# Reading a minibinder interface, mutation by mutation

The target is a bacterial protein containing a polymerase beta nucleotidyltransferase domain.

Target sequence: MNKAFGLSAQDRKKIISVFQKFPEVERVVIYGSRAKGNYRPASDIDLTIMNRVGWQTFLSIENALDDVLLPYKIDLSIYDQIDNPDLVDHIQRVGTVFYEKESGK

The binder is a helical miniprotein of 82 residues.

Starting sequence: SMELTRRLRRFLLEVLREIQARGGRASPRQAEQLQEVARGMGVNFEPEQFEALVRYVEREVAKGYPLEQIARTVMDLLEEMQ

Modelled complex:
């Protein structure tokens, strides 16, 4: 069974804390090897924001993720901006909710 | 204008080809060229946000996505931020 996508609870909390700073972000899905369970220790963290956010917000999130200084490459995208149909199909099949905004936060 | 936007997109595509030829890593000159595209679209990035744009472009090129699609995405981003 996939154990938290191969990430420590501390590392997951650090990433989630970034998204929590941006109230426009409602749902983030993880995909790729970490969602499938066939990741390697150095595998990228493939994330996509499922709701619409503006590009200025997106670049601010990118910068905030870079500032966390995790030992992983985080590949962030906006789902509705993905033009590659094979990638969209992959996300639809294997994507798992990584972060979802809670009411009151 | 539409004509300026088309010229900037064409120039952007040329810059993306050069980044691709470097394995997805932008040289300082190519980063300056990306900034010129942004300024041509009337967008003046804060330095940190420009760095984030460059990293995003590098990542997309390194993933092997069609360069025309990456250029469209960047132009859409710039149009939104005008």
């Amino acid at each position: 069974m996939n154990k938290a996508f191969g990430l420590s609870a501390q590392d997951r909390k650090k990433i989630i804390s970034v998204f929590q700073k941006f109230p426009e972000v409602e749902r983030v899905v993880i995909y790729g090897s970490r969602a499938k369970g066939n990741y390697r220790p150095a595998s990228d963290i493939d994330l996509t924001i499922m709701n619409r956010v503006g590009w200025q917000t997106f670049l601010s999130i990118e910068n905030a993720l870079d500032d966390v200084l995790l030992p992983y490459k985080i590949d962030l995208s906006i789902y509705d901006q993905i033009d590659n149909p094979d990638l969209v199909d992959h996300i639809q099949r294997v994507g798992t909710v990584f972060y979802e905004k809670e009411s009151g936060k | 204008s539409m004509e300026l936007t088309r010229r900037l997109r064409r120039f952007l595509l040329e810059v993306l080809r050069e980044i691709q030829a470097r394995g997805g890593r932008a040289s300082p000159r190519q980063a300056e060229q990306l900034q010129e595209v942004a300024r041509g679209m009337g967008v003046n990035f804060e330095p940190e946000q420009f760095e984030a744009l460059v990293r995003y472009v590098e990542r997309e090129v390194a993933k092997g996505y069609p360069l025309e699609q990456i250029a469209r995405t960047v132009m859409d981003l710039l149009e939104e931020m005008q």

The site centers on a helical stretch of the target, running from hydrophobic W55, F58 and L59 to polar N63 and acidic E62, D66 and D67. A target strand adds I74, D75 and L76, and loops add G54 and D83. The binder faces this surface mainly with helices 3 and 4.

All structures and outcomes here come from computational prediction, not from laboratory measurement. Each candidate is made by mutating the binder in the best design so far, and is compared with that design.

## 1. L77W

L77W sharply lowers predicted affinity. Binder L77, on helix 4, rests against target W55 and L59, and with tryptophan there the binder can no longer be placed reliably. The rigid double ring may be too bulky for this space.

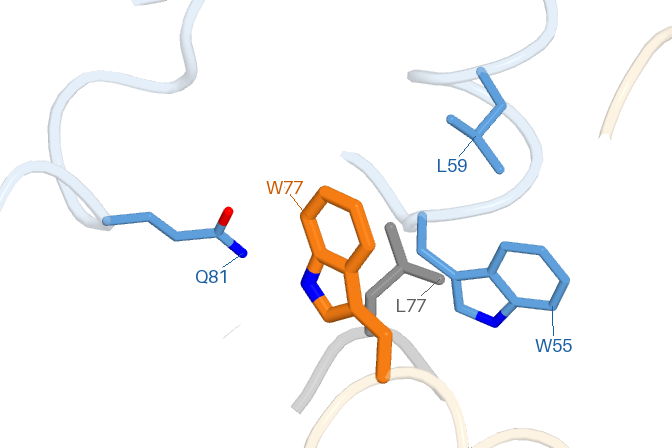
L77W near target W55, L59 and Q81, with the old side chain in gray, the new one in orange and target residues in blue. Dashes in these pictures mark polar contacts in a single prediction; a bond that most other predictions lack is treated as absent in the text.

## 2. D76M and E80Q

Together, D76M and E80Q are strongly disfavored by the calculation. On helix 4, binder D76 only grazes target W55, whereas binder E80 lies against target G54 and W55 and hydrogen-bonds to the W55 backbone. The variant has no dependable binding mode. Neutral glutamine might weaken that bond, but either mutation could be responsible.

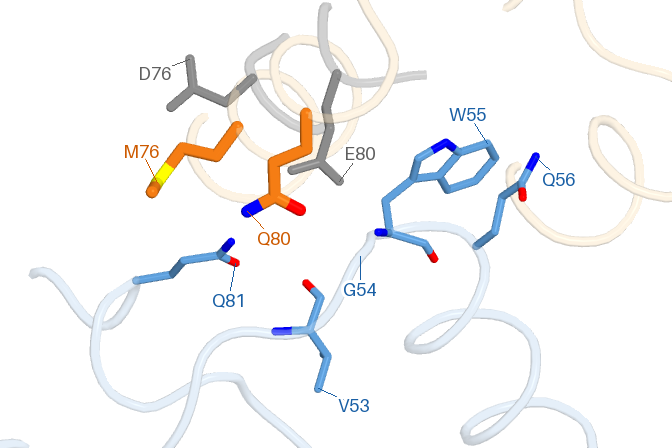
D76M and E80Q beside target G54, W55 and Q56.

## 3. R55N

R55N is predicted to destabilize the complex greatly. From helix 3, binder R55 hydrogen-bonds to target N63 and forms a salt bridge with target D66. Asparagine leaves the docking uncertain, plausibly because it has neither the reach nor the charge for this acidic region.

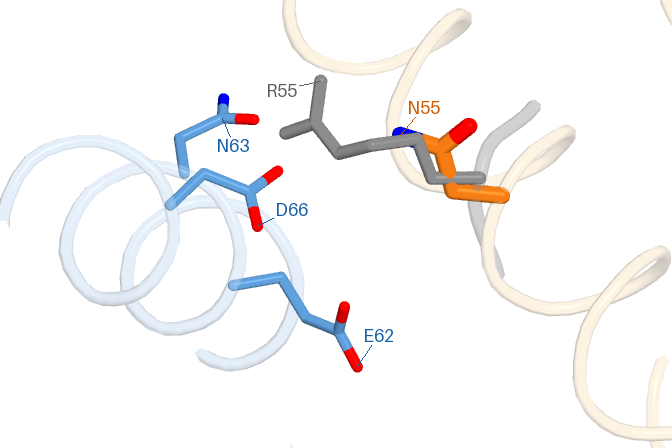
R55N with target E62, N63 and D66.

## 4. E48P and R59K

With E48P and R59K, both on helix 3, predicted affinity falls steeply. Binder E48 hydrogen-bonds to target N63, while binder R59 pairs with target E62 and D75 and bonds to the target L76 backbone. No convincing arrangement remains. Proline may disturb the helix, and lysine lacks arginine's broad hydrogen-bonding head, but their effects cannot be separated.

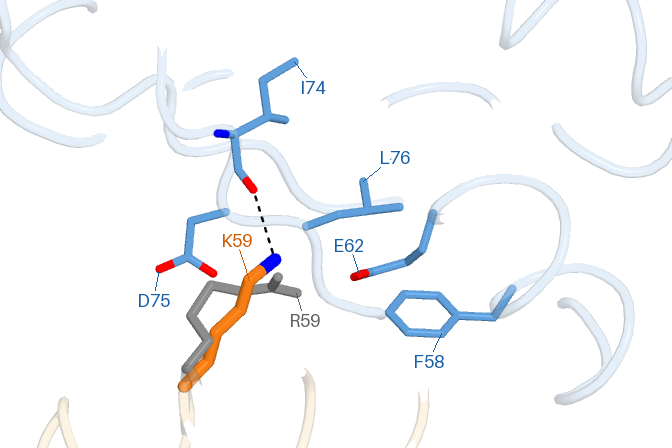
R59K among target E62, D75 and L76.

## 5. M81T

M81T causes a large decrease in predicted affinity. Binder M81, on helix 4, leans on target Q56, and the threonine variant finds no clear placement. A short side chain that branches near the backbone probably reaches less well and is less suited to a helix.

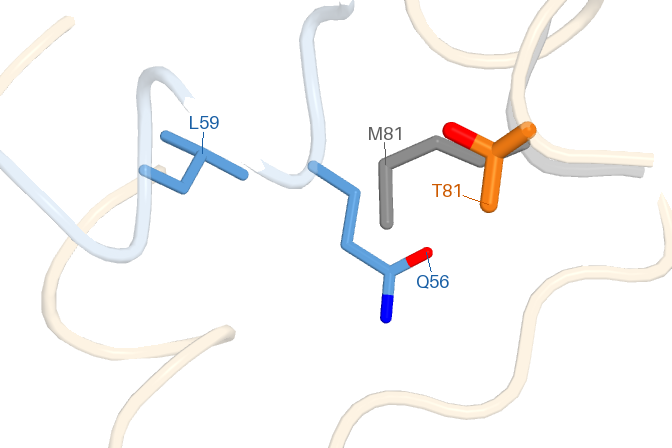
M81T laid onto the earlier design's pose, near target Q56 and L59.

## 6. Y56V

Y56V is heavily disfavored by the calculation. Binder Y56, on helix 3, nestles against target W55 and F58. With valine the complex is poorly defined, suggesting that a small side chain cannot cover this aromatic patch.

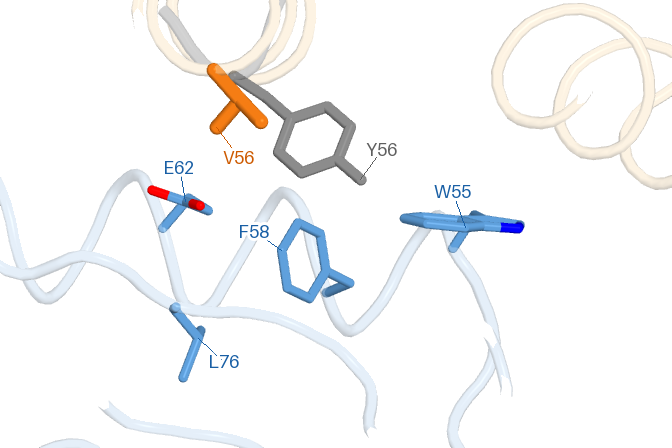
Y56V superposed on the earlier design's pose, with target W55 and F58.

## 7. E80F

After E80F, predicted affinity falls a long way. Phenylalanine's ring cannot reproduce the hydrogen bond from binder E80 to the target W55 backbone, and no trustworthy pose emerges. The position seems to need more than hydrophobic surface.

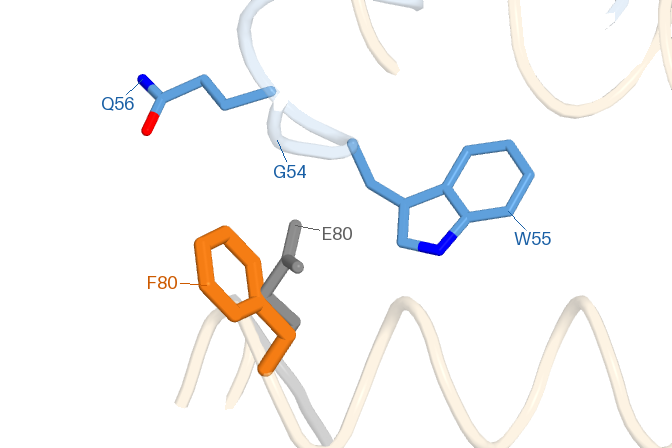
E80F laid onto the earlier design's pose, beside target G54, W55 and Q56.

## 8. Y65Q and L77K

The pair Y65Q and L77K is predicted to destabilize the complex severely. Binder Y65, in a loop, merely brushes target N84 and L87, while binder L77 meets target W55 and L59. The variant's position is unresolved. A charge against that hydrophobic patch is the likelier cause, though it is not tested alone.

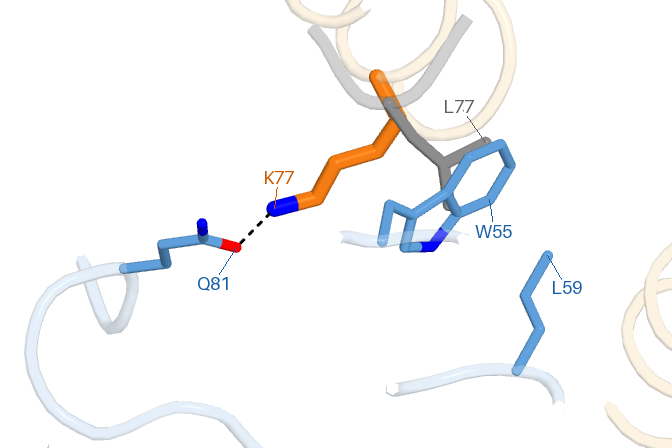
L77K near target W55, L59 and Q81.

## 9. M81I

M81I sharply decreases predicted affinity. Methionine contacts target Q56, but isoleucine gives no reliable interface despite being hydrophobic too. It branches near the backbone, as threonine does, so shape may matter more here than hydrophobicity alone.

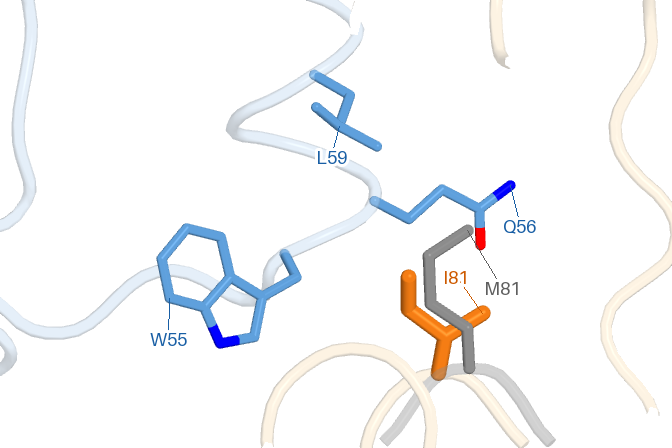
M81I superposed on the earlier design's pose, with target W55, Q56 and L59.

## 10. Y56I

Y56I is strongly disfavored by the calculation. It removes the ring that meets target W55 and F58, and the docking becomes uncertain. Isoleucine is larger than valine, but apparently still no substitute for a broad, flat face.

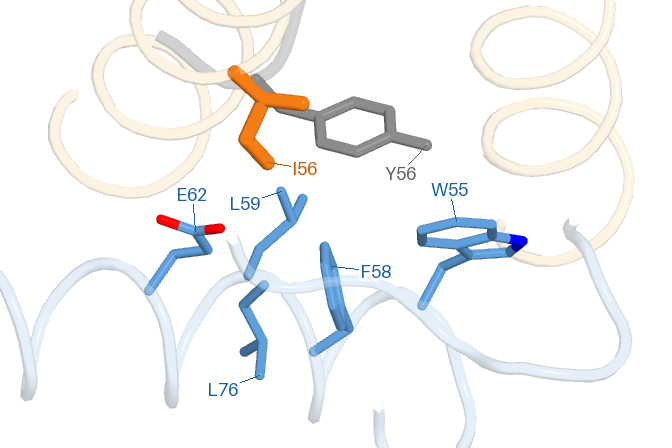
Y56I with target W55, F58 and L59.

## 11. L77M

With L77M, predicted affinity rises. Leucine touches target W55 and L59; methionine keeps the W55 contact, and binder M81 now reaches target L59. A flexible, unbranched chain may let helix 4 settle more comfortably.

Elsewhere, binder E60 no longer sits close to the like charge of target D75. Binder K63 stops packing against that aspartate, and binder R72 loses its salt bridge to target D83. L77M is carried forward.

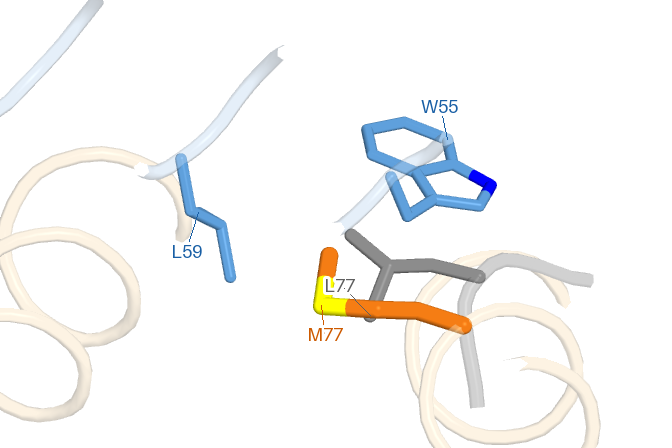
L77M against target W55 and L59.

## 12. M77F and E80M

Combining M77F with E80M greatly decreases predicted affinity. Binder M77 and E80 both lie against target W55, with E80 also bonding to its backbone, and the variant cannot be placed with confidence. A rigid ring at 77 and a lost carboxylate at 80 echo candidates 1 and 7, so either could contribute.

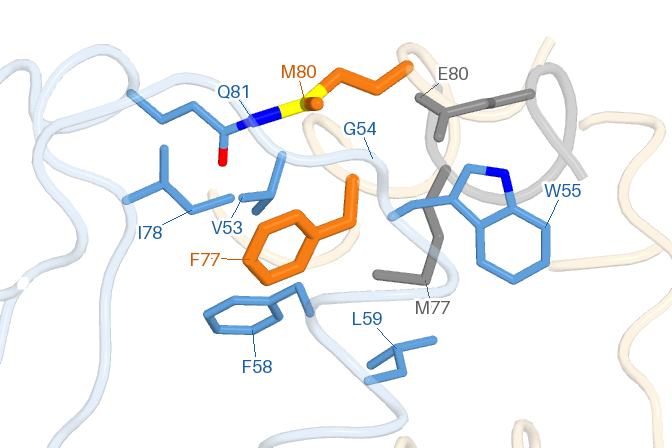
M77F and E80M around target G54, W55, F58 and L59.

## 13. K63I

K63I is predicted to destabilize the complex substantially. Binder K63, on helix 3, forms a salt bridge with target D75, and isoleucine yields no settled pose. The acidic strand residue appears to need its positive partner.

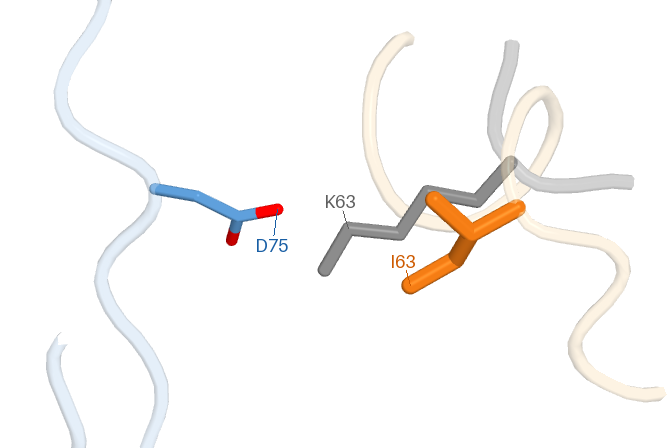
K63I beside target D75.

## 14. E48R and L53F

With E48R and L53F, predicted affinity increases greatly. Binder E48 sits near the like charge of target D67. Arginine instead forms salt bridges with target D66 and D67, lies along target N63, and hydrogen-bonds to its side chain and backbone. Binder position 53, also on helix 3, only skims target L59 before and after.

The contacts of binder K63 and R72 lost in candidate 11 return, as does the closeness of binder E60 to target D75. The charge reversal is the more plausible source of the gain, although it is not isolated. Both mutations join L77M in the best design so far.

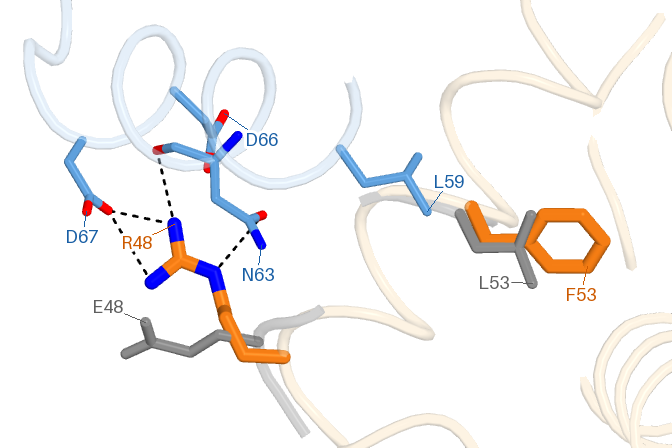
E48R and L53F with target L59, N63, D66 and D67.

## 15. Y56W

Y56W leaves predicted affinity essentially unchanged. Tryptophan covers target W55 and F58 as tyrosine does, and binder F53 gains contact with target L59. Set beside valine and isoleucine, this suggests that the aromatic ring is what matters. Tyrosine is retained.

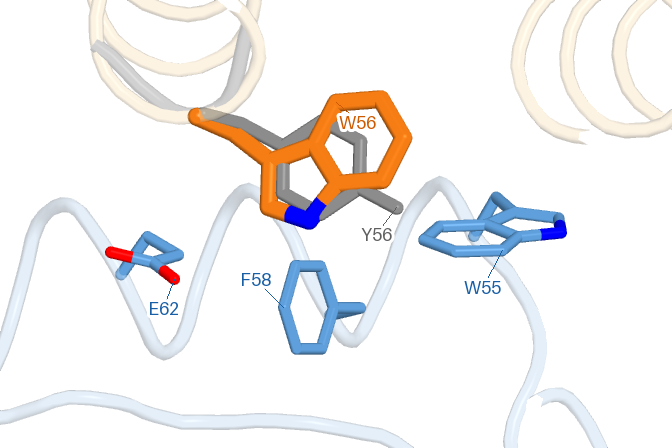
Y56W near target W55, F58 and E62.

## 16. R48Y and M77V

R48Y with M77V is heavily disfavored by the calculation. Tyrosine cannot make arginine's salt bridges to target D66 and D67, and valine may fall short of target W55, which methionine reaches. With no credible pose, neither explanation can be singled out.

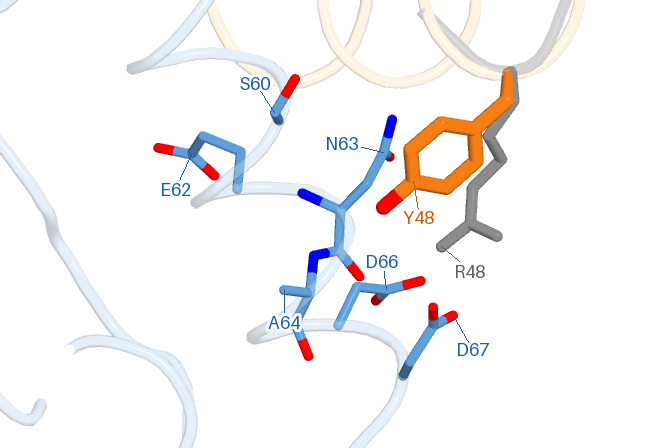
R48Y laid onto the earlier design's pose, near target N63, D66 and D67.

## 17. Q49K and M81H

Under Q49K and M81H, predicted affinity falls sharply. Binder Q49, on helix 3, hydrogen-bonds to target S60, and binder M81 now spans target W55, Q56 and L59. The new interface is undetermined. Polar histidine may fit that largely hydrophobic surface poorly, though lysine could also be responsible.

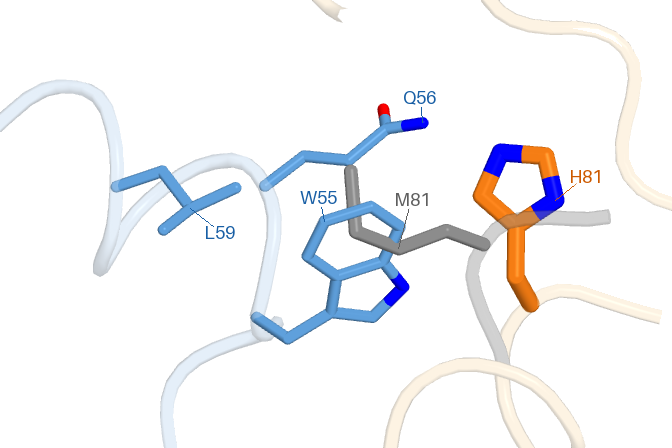
M81H among target W55, Q56 and L59.

## 18. Q49L and Y65V

Q49L and Y65V are together predicted to stabilize the complex. Binder position 49 trades its hydrogen bond to target S60 for packing against target Q56 and L59. In the binder's loop, tyrosine's glancing contact with target N84 and L87 gives way to no lasting contact. Leucine plausibly extends the hydrophobic interface, but the gain belongs to the pair, and both are carried forward.

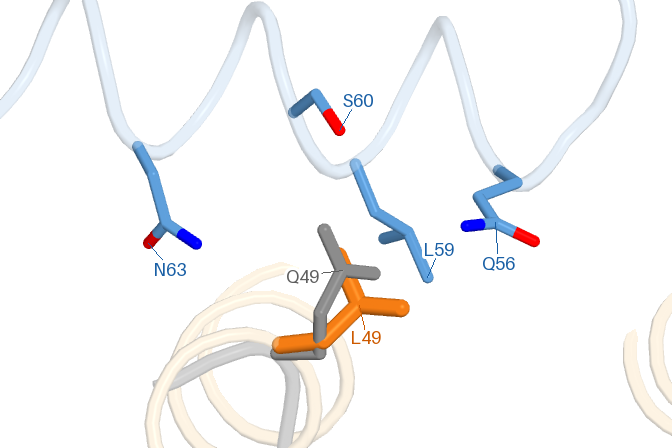
Q49L with target Q56, L59, S60 and N63.

## 19. R48N and R59L

R48N and R59L bring a large decrease in predicted affinity. Binder N48 scarcely reaches target N63 and loses the salt bridges to target D66 and D67. Binder L59 still touches target D75, but lacks arginine's bonds to target E62, D75 and the L76 backbone.

New contacts, binder L49 against target S60 and a salt bridge from binder R55 to target D66, do not compensate. The loss of charge pairing is the likely cause, and neither mutation is kept.

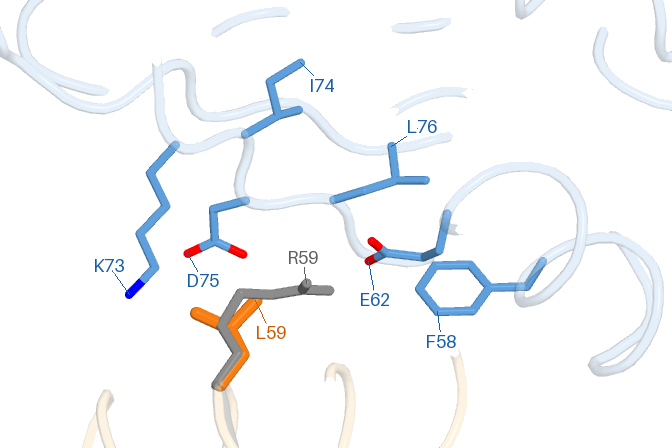
R59L near target E62, D75 and L76.

## The resulting design

The best design overall is candidate 18, carrying E48R, Q49L, L53F, Y65V and L77M. Its predicted affinity is far above that of the start, and its interface is modelled with confidence.

Final sequence: SMELTRRLRRFLLEVLREIQARGGRASPRQAEQLQEVARGMGVNFEPRLFEAFVRYVEREVAKGVPLEQIARTVMDMLEEMQ

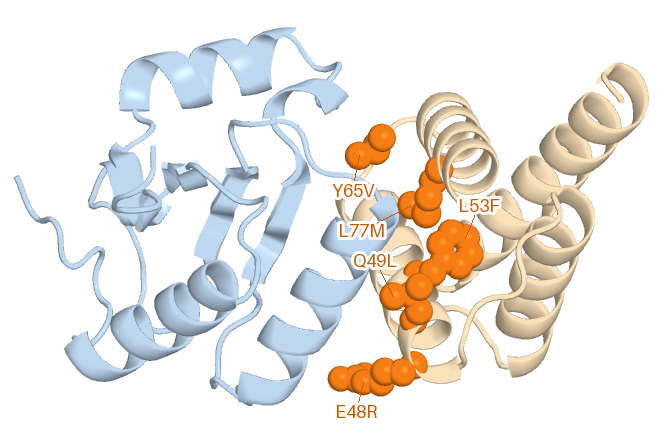
The whole final complex, with the target in pale blue, the binder in pale orange and side chains that differ from the start as orange spheres.

## What this target wants from a binder

Along the target's acidic surface, the predictions favor long, positive side chains on helix 3. Binder R48 and R55 face target N63 and D66, with R48 also reaching target D67. Binder R59 and K63 engage target D75, with R59 also reaching target E62. Single mutations support this at binder positions 55 and 63, while the evidence at 48 and 59 comes from pairs.

Over target W55, F58 and L59, they favor hydrophobic side chains of particular shapes: an aromatic ring at binder position 56, flexible methionines at 77 and 81, and probably leucine at 49. At the edge of this patch, binder E80 supplies a hydrogen bond to the target backbone.

The predictions argue against removing the binder's positive charges, replacing its E80, putting a bulky ring at 77, or using side chains that branch near the backbone at 56 and 81.